The target was a histidine kinase/HSP90-like ATPase domain-containing protein from unclassified Spirochaetota, possibly a single domain of it. Its binding site combined an exposed strand edge with a helical face rich in aromatic residues.

Target sequence: MSNATEILGTFQEHPAEPVASEAALEVSSTDMLQHWRRVSLSSDFLAKYYSFYFPYREKAKGRISREAAENSISFVLNELIENTAKYSNTPDTAVRVRVRLLERTIQLEVSNAVSVELADGFQASMREVLGGNTEELYLSKLEANLGEARRDSGLGFLTLINDYQVGLGFKFEKTGADICRITVQANMNCEEA

Starting 63-residue minibinder: MKEKFLYSLKKTENSLKLRPRIGDGDILGLTIKFKDEVIKDKELREEIVELLKEFIKDLKEEI

This is the structural model for those sequences.
């Protein structure tokens, strides 16, 4: 048996800090694709809920900081969910979303079960994304996707790295003969000034 | 299928579980767990409850 689990980037299998709050959301992959507004409403709720934790230290600027945190959390979460949904080709699987508030970070996690073929392609793309020259790769992918109706998943993740300073991690777990569970983890710093 | 929107909201000491449904099918499952500080902060708790009520209302209207 080959290695059944592969990890890329800054994936934390166990949080180094105590978890102050954890939210778990499950939606079927079919519902996610057919009823995106339900997912978007859920993301907005989670972003609003967790934004209450951002202004504790920065009360003098907390209103702006909370709105900025809400917008950033919502954006990052929607990007994670959207990119997971693009790779859903296994019917009626559960897409799992987790949000954890740690002492200094908000950890956003989305996982889905996909075919091994799609998982292998996604893994290759993410090795490229994590491979160092992210700004150059970002510009190259931007040019390659001119006129394209849908965005490349690599472009969304490069936006998170370059523009939102998100730490990205990926876990690939073979759970069946042709099934792999992909977990994408984004770590956002709550104390950015 | 013309089925009613229903939901269950269950509270435990440190958690909330929301399961909105159409008929006998869950739309989604949401669980939130808290540390005691959140539970003891009455003002924060009331804000969270209002956010949750608004979320449920928006889900119902979407359906």
């Amino acid at each position: 048996m080959s290695n059944a689990t592969e990890i890329l980037g800054t994936f934390q299998e166990h949080p180094a800090e105590p978890v102050a709050s954890e939210a778990a959301l499950e939606v079927s992959s079919t519902d996610m694709l057919q009823h995106w507004r339900r997912v978007s409403l859920s993301s907005d709720f989670l972003a609003k809920y967790y934004s209450f934790y951002f202004p504790y230290r920065e009360k003098a600027k907390g209103r702006i900081s909370r709105e900025a945190a809400e917008n950033s959390i919502s954006f990052v979460l929607n990007e994670l969910i959207e990119n997971t949904a693009k790779y859903s080709n296994t019917p009626d699987t559960a897409v799992r979303v987790r949000v954890r508030l740690l002492e200094r970070t908000i950890q956003l996690e989305v996982s889905n079960a996909v075919s091994v073929e799609l998982a292998d392609g996604f893994q290759a793309s993410m090795r490229e994304v994590l491979g160092g020259n992210t700004e150059e790769l970002y510009l190259s992918k931007l040019e390659a996707n001119l006129g394209e109706a849908r965005r490349d998943s690599g472009l969304g993740f490069l936006t998170l790295i370059n523009d939102y300073q998100v730490g990205l991690g990926f876990k690939f777990e073979k759970t069946g003969a042709d099934i792999c569970r992909i977990t994408v983890q984004a770590n956002m710093n709550c104390e950015e000034a | 299928m013309k089925e009613k929107f229903l939901y269950s909201l269950k509270k435990t000491e440190n958690s909330l579980k929301l399961r909105p449904r159409i008929g006998d099918g869950d739309i989604l499952g949401l669980t939130i767990k808290f540390k005691d500080e959140v539970i003891k902060d009455k003002e924060l708790r009331e804000e969270i409850v209002e956010l949750l009520k608004e979320f449920i209302k928006d889900l119902k209207e979407e359906i």

Binder residues 29 to 35 ran alongside target residues 20 to 26, held by backbone hydrogen bonds, while the binder's second helix lay against the target helix from R37 to F52. All structures were computed, and each change in binding reflects how a prediction model rated the variant's interface, not a measurement.

Trial 1 made the binder mutation F55->W in the second helix, and predicted binding was about unchanged. The larger ring kept target S42 and F45 and added a hydrogen bond to S42, but gave up L41. The starting sequence remained the working design.

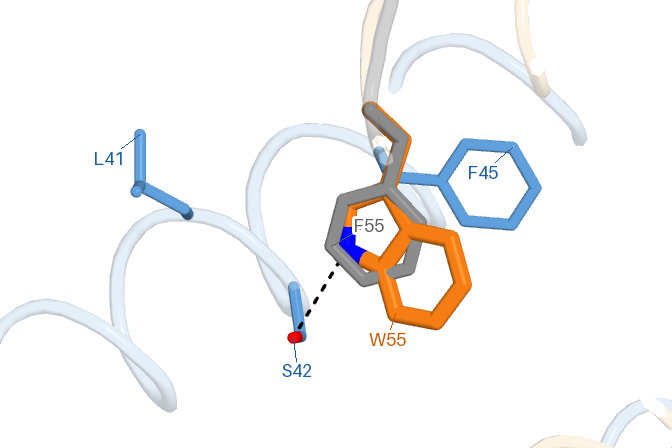
F55->W beside target L41, S42 and F45, with the old side chain gray, the new one orange and target residues blue. In every panel, a dashed line is a polar contact in that particular model; the text goes by what most predictions agree on, which may be fewer bonds.

Trial 2 combined L28->K, K35->W and L51->N, for a large predicted loss. Loop residue W35 reached target Y49, F52 and Y53, but K28 left target L25 for E26, and N51 lost target F45 and F52. Making two hydrophobic positions polar may have outweighed the added packing.

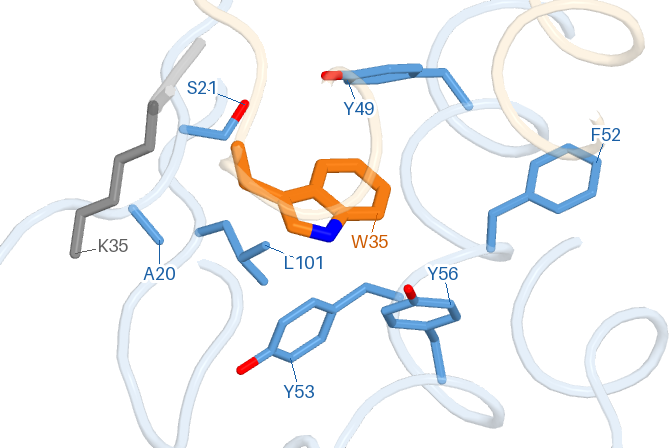
K35->W among target A20, S21, Y49, F52 and Y53.

In trial 3, L51->M left the modelled interaction about as strong as before and was not kept. Methionine, also hydrophobic, preserved this helix position's contacts with target F45, K48 and F52. It reached Y49 too, without evident benefit.

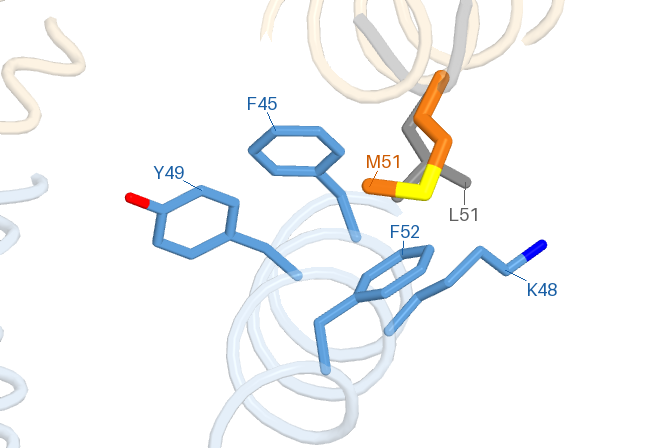
L51->M with target F45, K48, Y49 and F52.

Trial 4, F55->I, was predicted to diminish binding sharply. Phenylalanine had covered target L41, S42 and F45, whereas the variant could not be placed reliably. Since tryptophan was tolerated, this patch probably needed a broad ring rather than hydrophobicity alone.

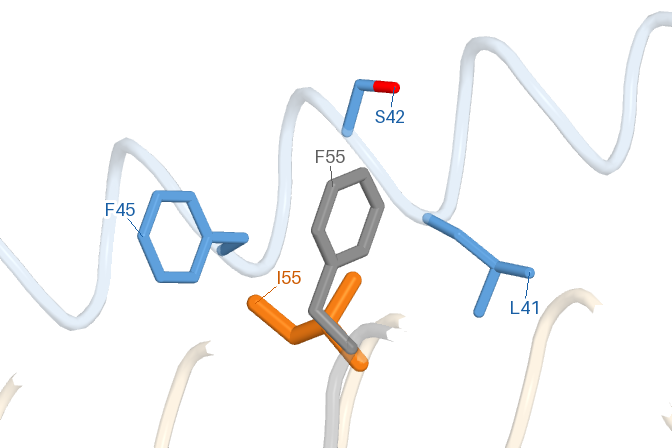
F55->I laid onto the earlier pose, near target L41, S42 and F45.

Trial 5 introduced E47->L in the second helix and gave a predicted gain. Both side chains lay against target F52, but leucine plausibly suited that ring better than a carboxylate did. Elsewhere, binder I32 picked up target A23 and binder L51 lost F52. This became the working design.

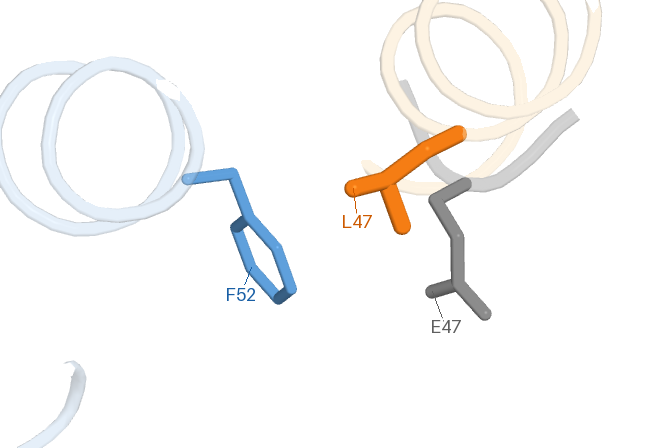
E47->L next to target F52.

With D26->S, G29->T and I48->V, trial 6 held predicted binding about level. Binder position 26 still only grazed target D31, T29 retained the backbone bond to target E26, and V48 kept target Y49 while losing F45. The set was not carried forward.

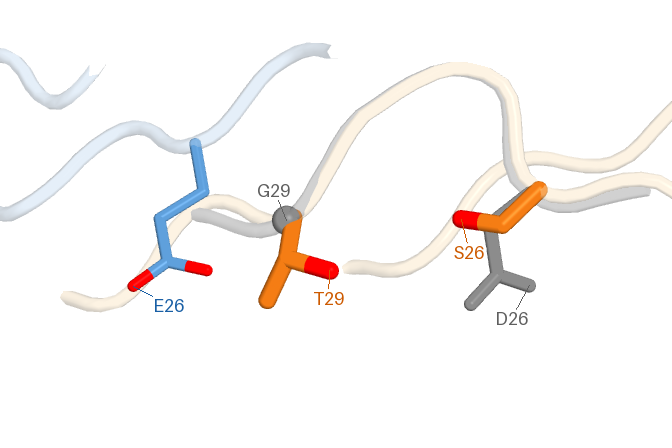
G29->T and D26->S with target E26.

Trial 7 brought together F34->Y, L59->W and E62->W, and the modelled interaction got much weaker. Binder F34 had rested on target Y49, and E62 had formed a salt bridge with target R37. Three enlarged side chains may have crowded the interface, but no dependable pose emerged to show which mattered.

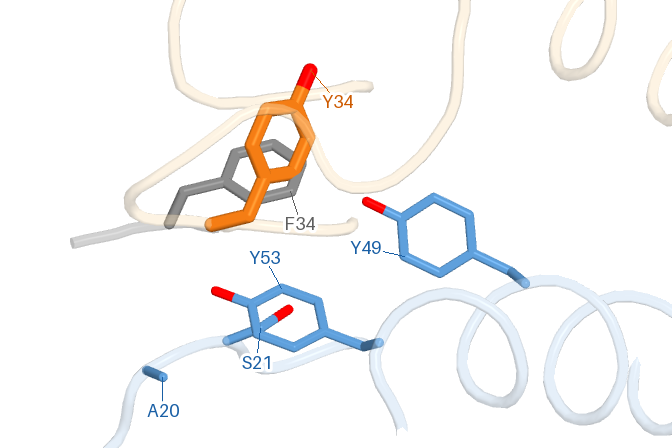
F34->Y near target A20, S21, Y49 and Y53.

Trial 8 placed L30->F on the pairing strand, producing a large predicted loss. Leucine had touched target F45, and phenylalanine also met L25, S42 and L46. The contacts alone did not explain the loss, though the ring may have been too bulky for the space between the target's strand and helix.

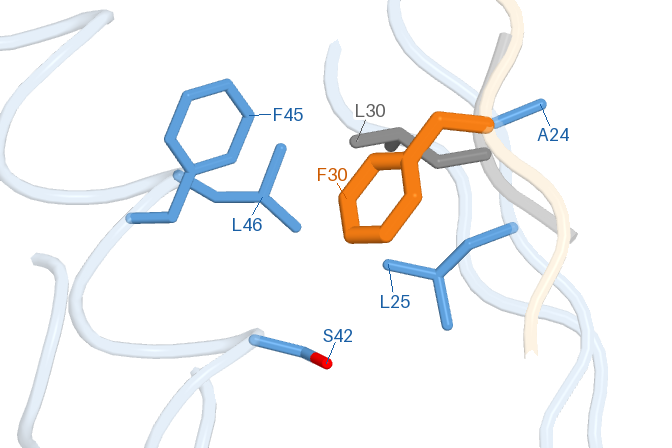
L30->F among target A24, L25, S42, F45 and L46.

In trial 9, L30->Q, L44->A and F55->E were predicted to diminish binding greatly. The binder adopted a different pose, with Q30 trading target F45 for hydrogen bonds to S42 and the R38 backbone. E55 only brushed target L41 and F45, and position 44 stayed marginal. Polar groups apparently could not replace the nonpolar cover over F45.

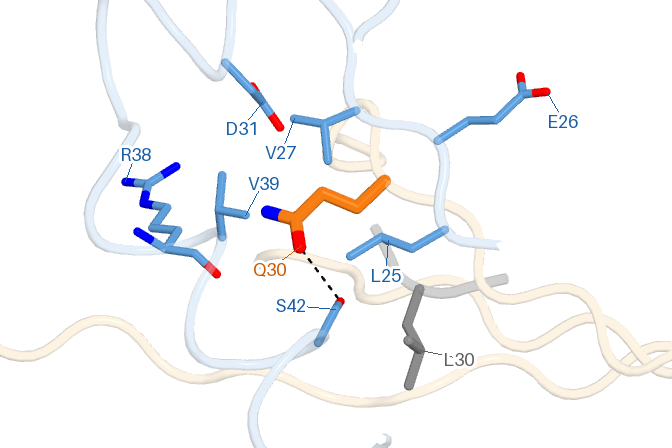
L30->Q near target V27, R38 and S42, with the old binder laid onto the new pose.

Trial 10, G29->H, made little difference to predicted binding and was set aside. The strand's bond to target E26 persisted, as might be expected for an interaction made by backbone atoms.

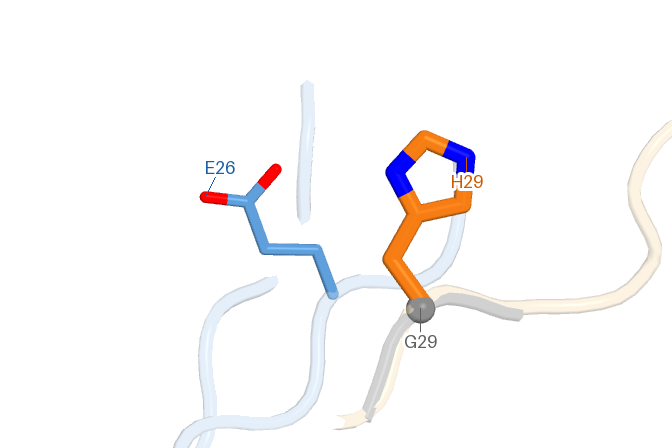
G29->H beside target E26.

Trial 11 altered the same strand with L30->Y, T31->Y and K33->G, and the modelled interaction became far weaker. Y31 kept the backbone bond to target A24, but Y30 exchanged target F45 for L25 and S42, and G33 lost the bonds to target S21 and E22. Bulk at position 30 and a flexible glycine in the strand were both plausible causes.

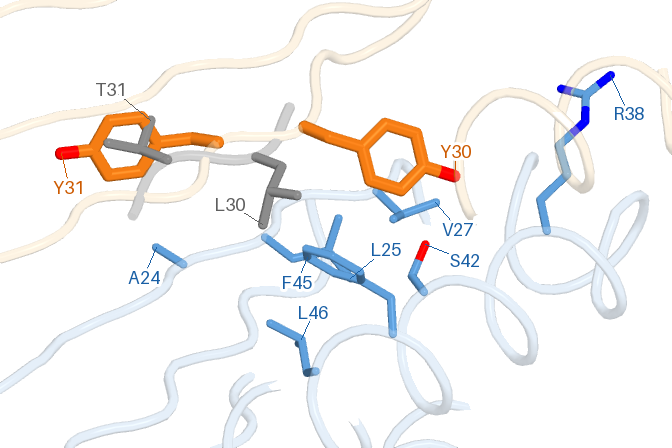
L30->Y and T31->Y with target A24, L25, S42 and F45.

Trial 12 tested the loop mutation L28->D alone, and a large predicted loss followed. Leucine had leaned on target L25, whereas aspartate found no lasting partner. The pose shifted, separating binder L30 from target F45 and breaking the bond from binder K33 to target S21. This suggested that a hydrophobic residue at 28 anchored the adjoining strand.

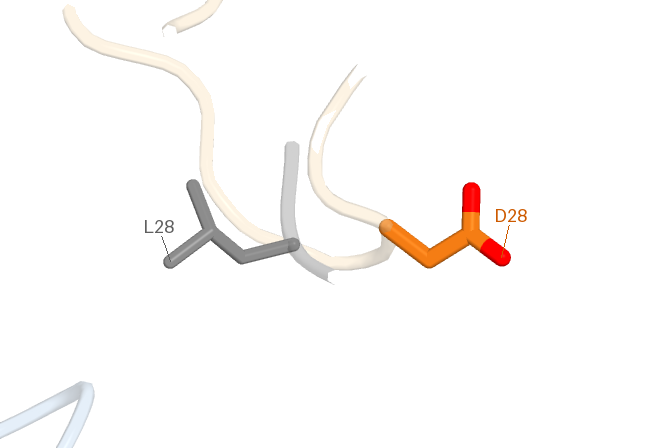
L28->D, with the old binder laid onto the new pose.

Trial 13 combined L28->M, G29->T and V38->D, which were predicted to boost binding. M28 maintained the packing against target L25, and T29 the backbone bond to target E26. In the first helix, position 38 exchanged contact with target A20 for packing and a hydrogen bond with Y53. That bond may have helped, though no variant isolated it. All three mutations joined the working design.

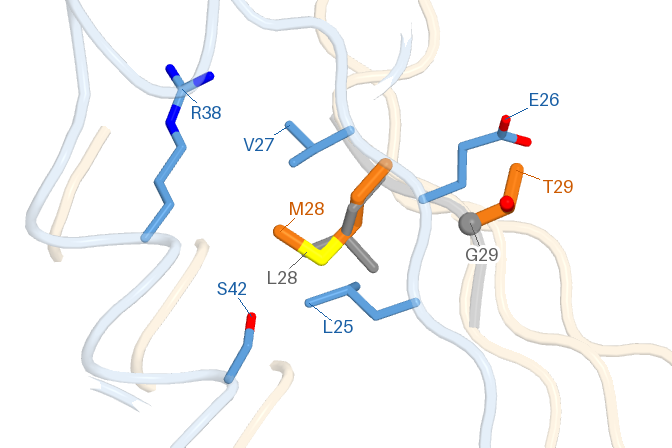
L28->M and G29->T near target L25, E26, V27 and R38.

In trial 14, L51->Q, L59->V and E62->W made the modelled interaction much weaker. Along the second helix, Q51 lost target Y49, V59 fell short of target R38, and W62 lay against R37 and R38 without the former salt bridge. The bridge from binder E54 to target K48 also vanished. Lost packing and lost charge pairing may both have contributed.

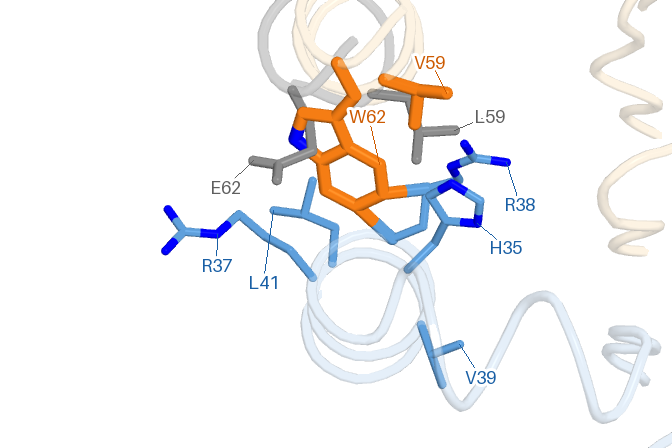
E62->W and L59->V beside target R37, R38 and L41.

Trial 15 comprised I32->Y, L52->V and F55->W and gave a steep predicted loss. All three original residues had touched target F45, and the variant had no reliable placement. Because W55 alone had been tolerated earlier, the likelier causes were the larger Y32, the shorter V52 or the combination.

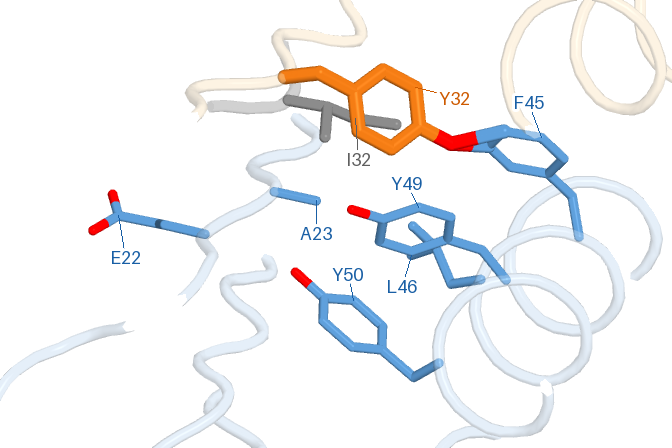
I32->Y among target A23, F45, L46 and Y49.

With F34->M, E50->K and L51->A in trial 16, the modelled interaction got stronger. Strand residue M34 kept target Y49, and position 50 had no consistent target contact before or after. A51 retained target F45 and swapped K48 and Y49 for F52. Binder L44 and I48 also gained F52, and I32 moved from target A23 to Y49, although binder E54 lost its salt bridge. The small alanine may have let the helix settle closer, but its effect was not separated from the others. All three were kept.

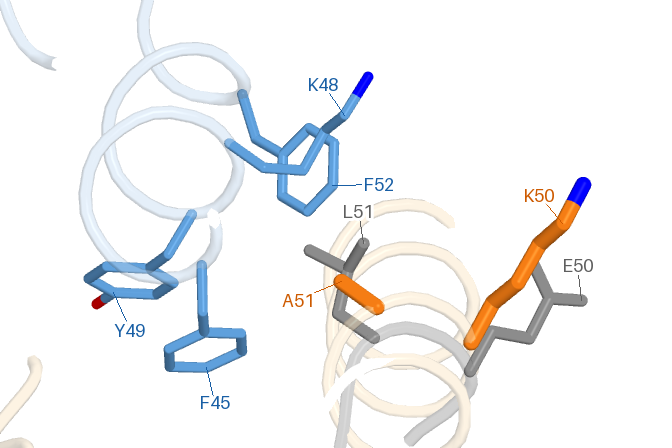
L51->A and E50->K with target F45, K48, Y49 and F52.

This last working design was the best overall, with a large predicted gain over the start and a confidently modelled interface. It carried L28->M, G29->T, F34->M, V38->D, E47->L, E50->K and L51->A.

Final sequence: MKEKFLYSLKKTENSLKLRPRIGDGDIMTLTIKMKDEDIKDKELRELIVKALKEFIKDLKEEI

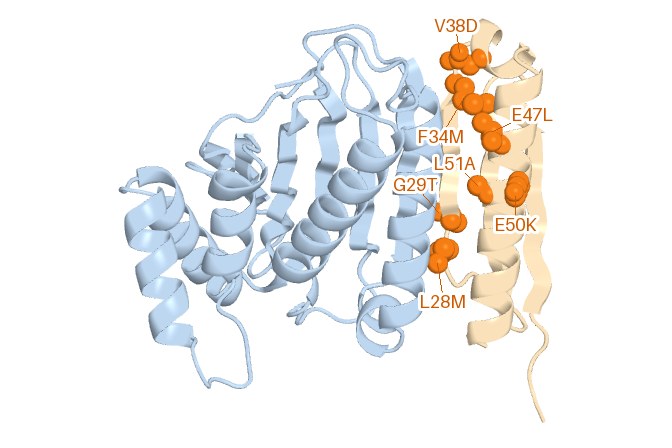
The final complex, with the target pale blue, the binder pale orange and side chains that differ from the start as orange spheres.

The predictions favored a binder that paired with the target's strand edge through the backbone at positions 29, 31 and 33, with some freedom of side chain at 29. They favored enclosing target F45 with aliphatic residues at binder 30, 32 and 52 and an aromatic ring at 55, plus leucine or methionine at 28 against target L25. Target F52 suited leucine at binder 47, while 51 accommodated nonpolar residues as small as alanine. At the margins, the best design set binder D38 against target Y53 and binder E62 against target R37. The clearest things to avoid were aspartate at 28, an aromatic ring at 30 and loss of the ring at 55. Polar residues at 51, glycine at 33 and tryptophan at 62 also accompanied large predicted losses, but only alongside other mutations.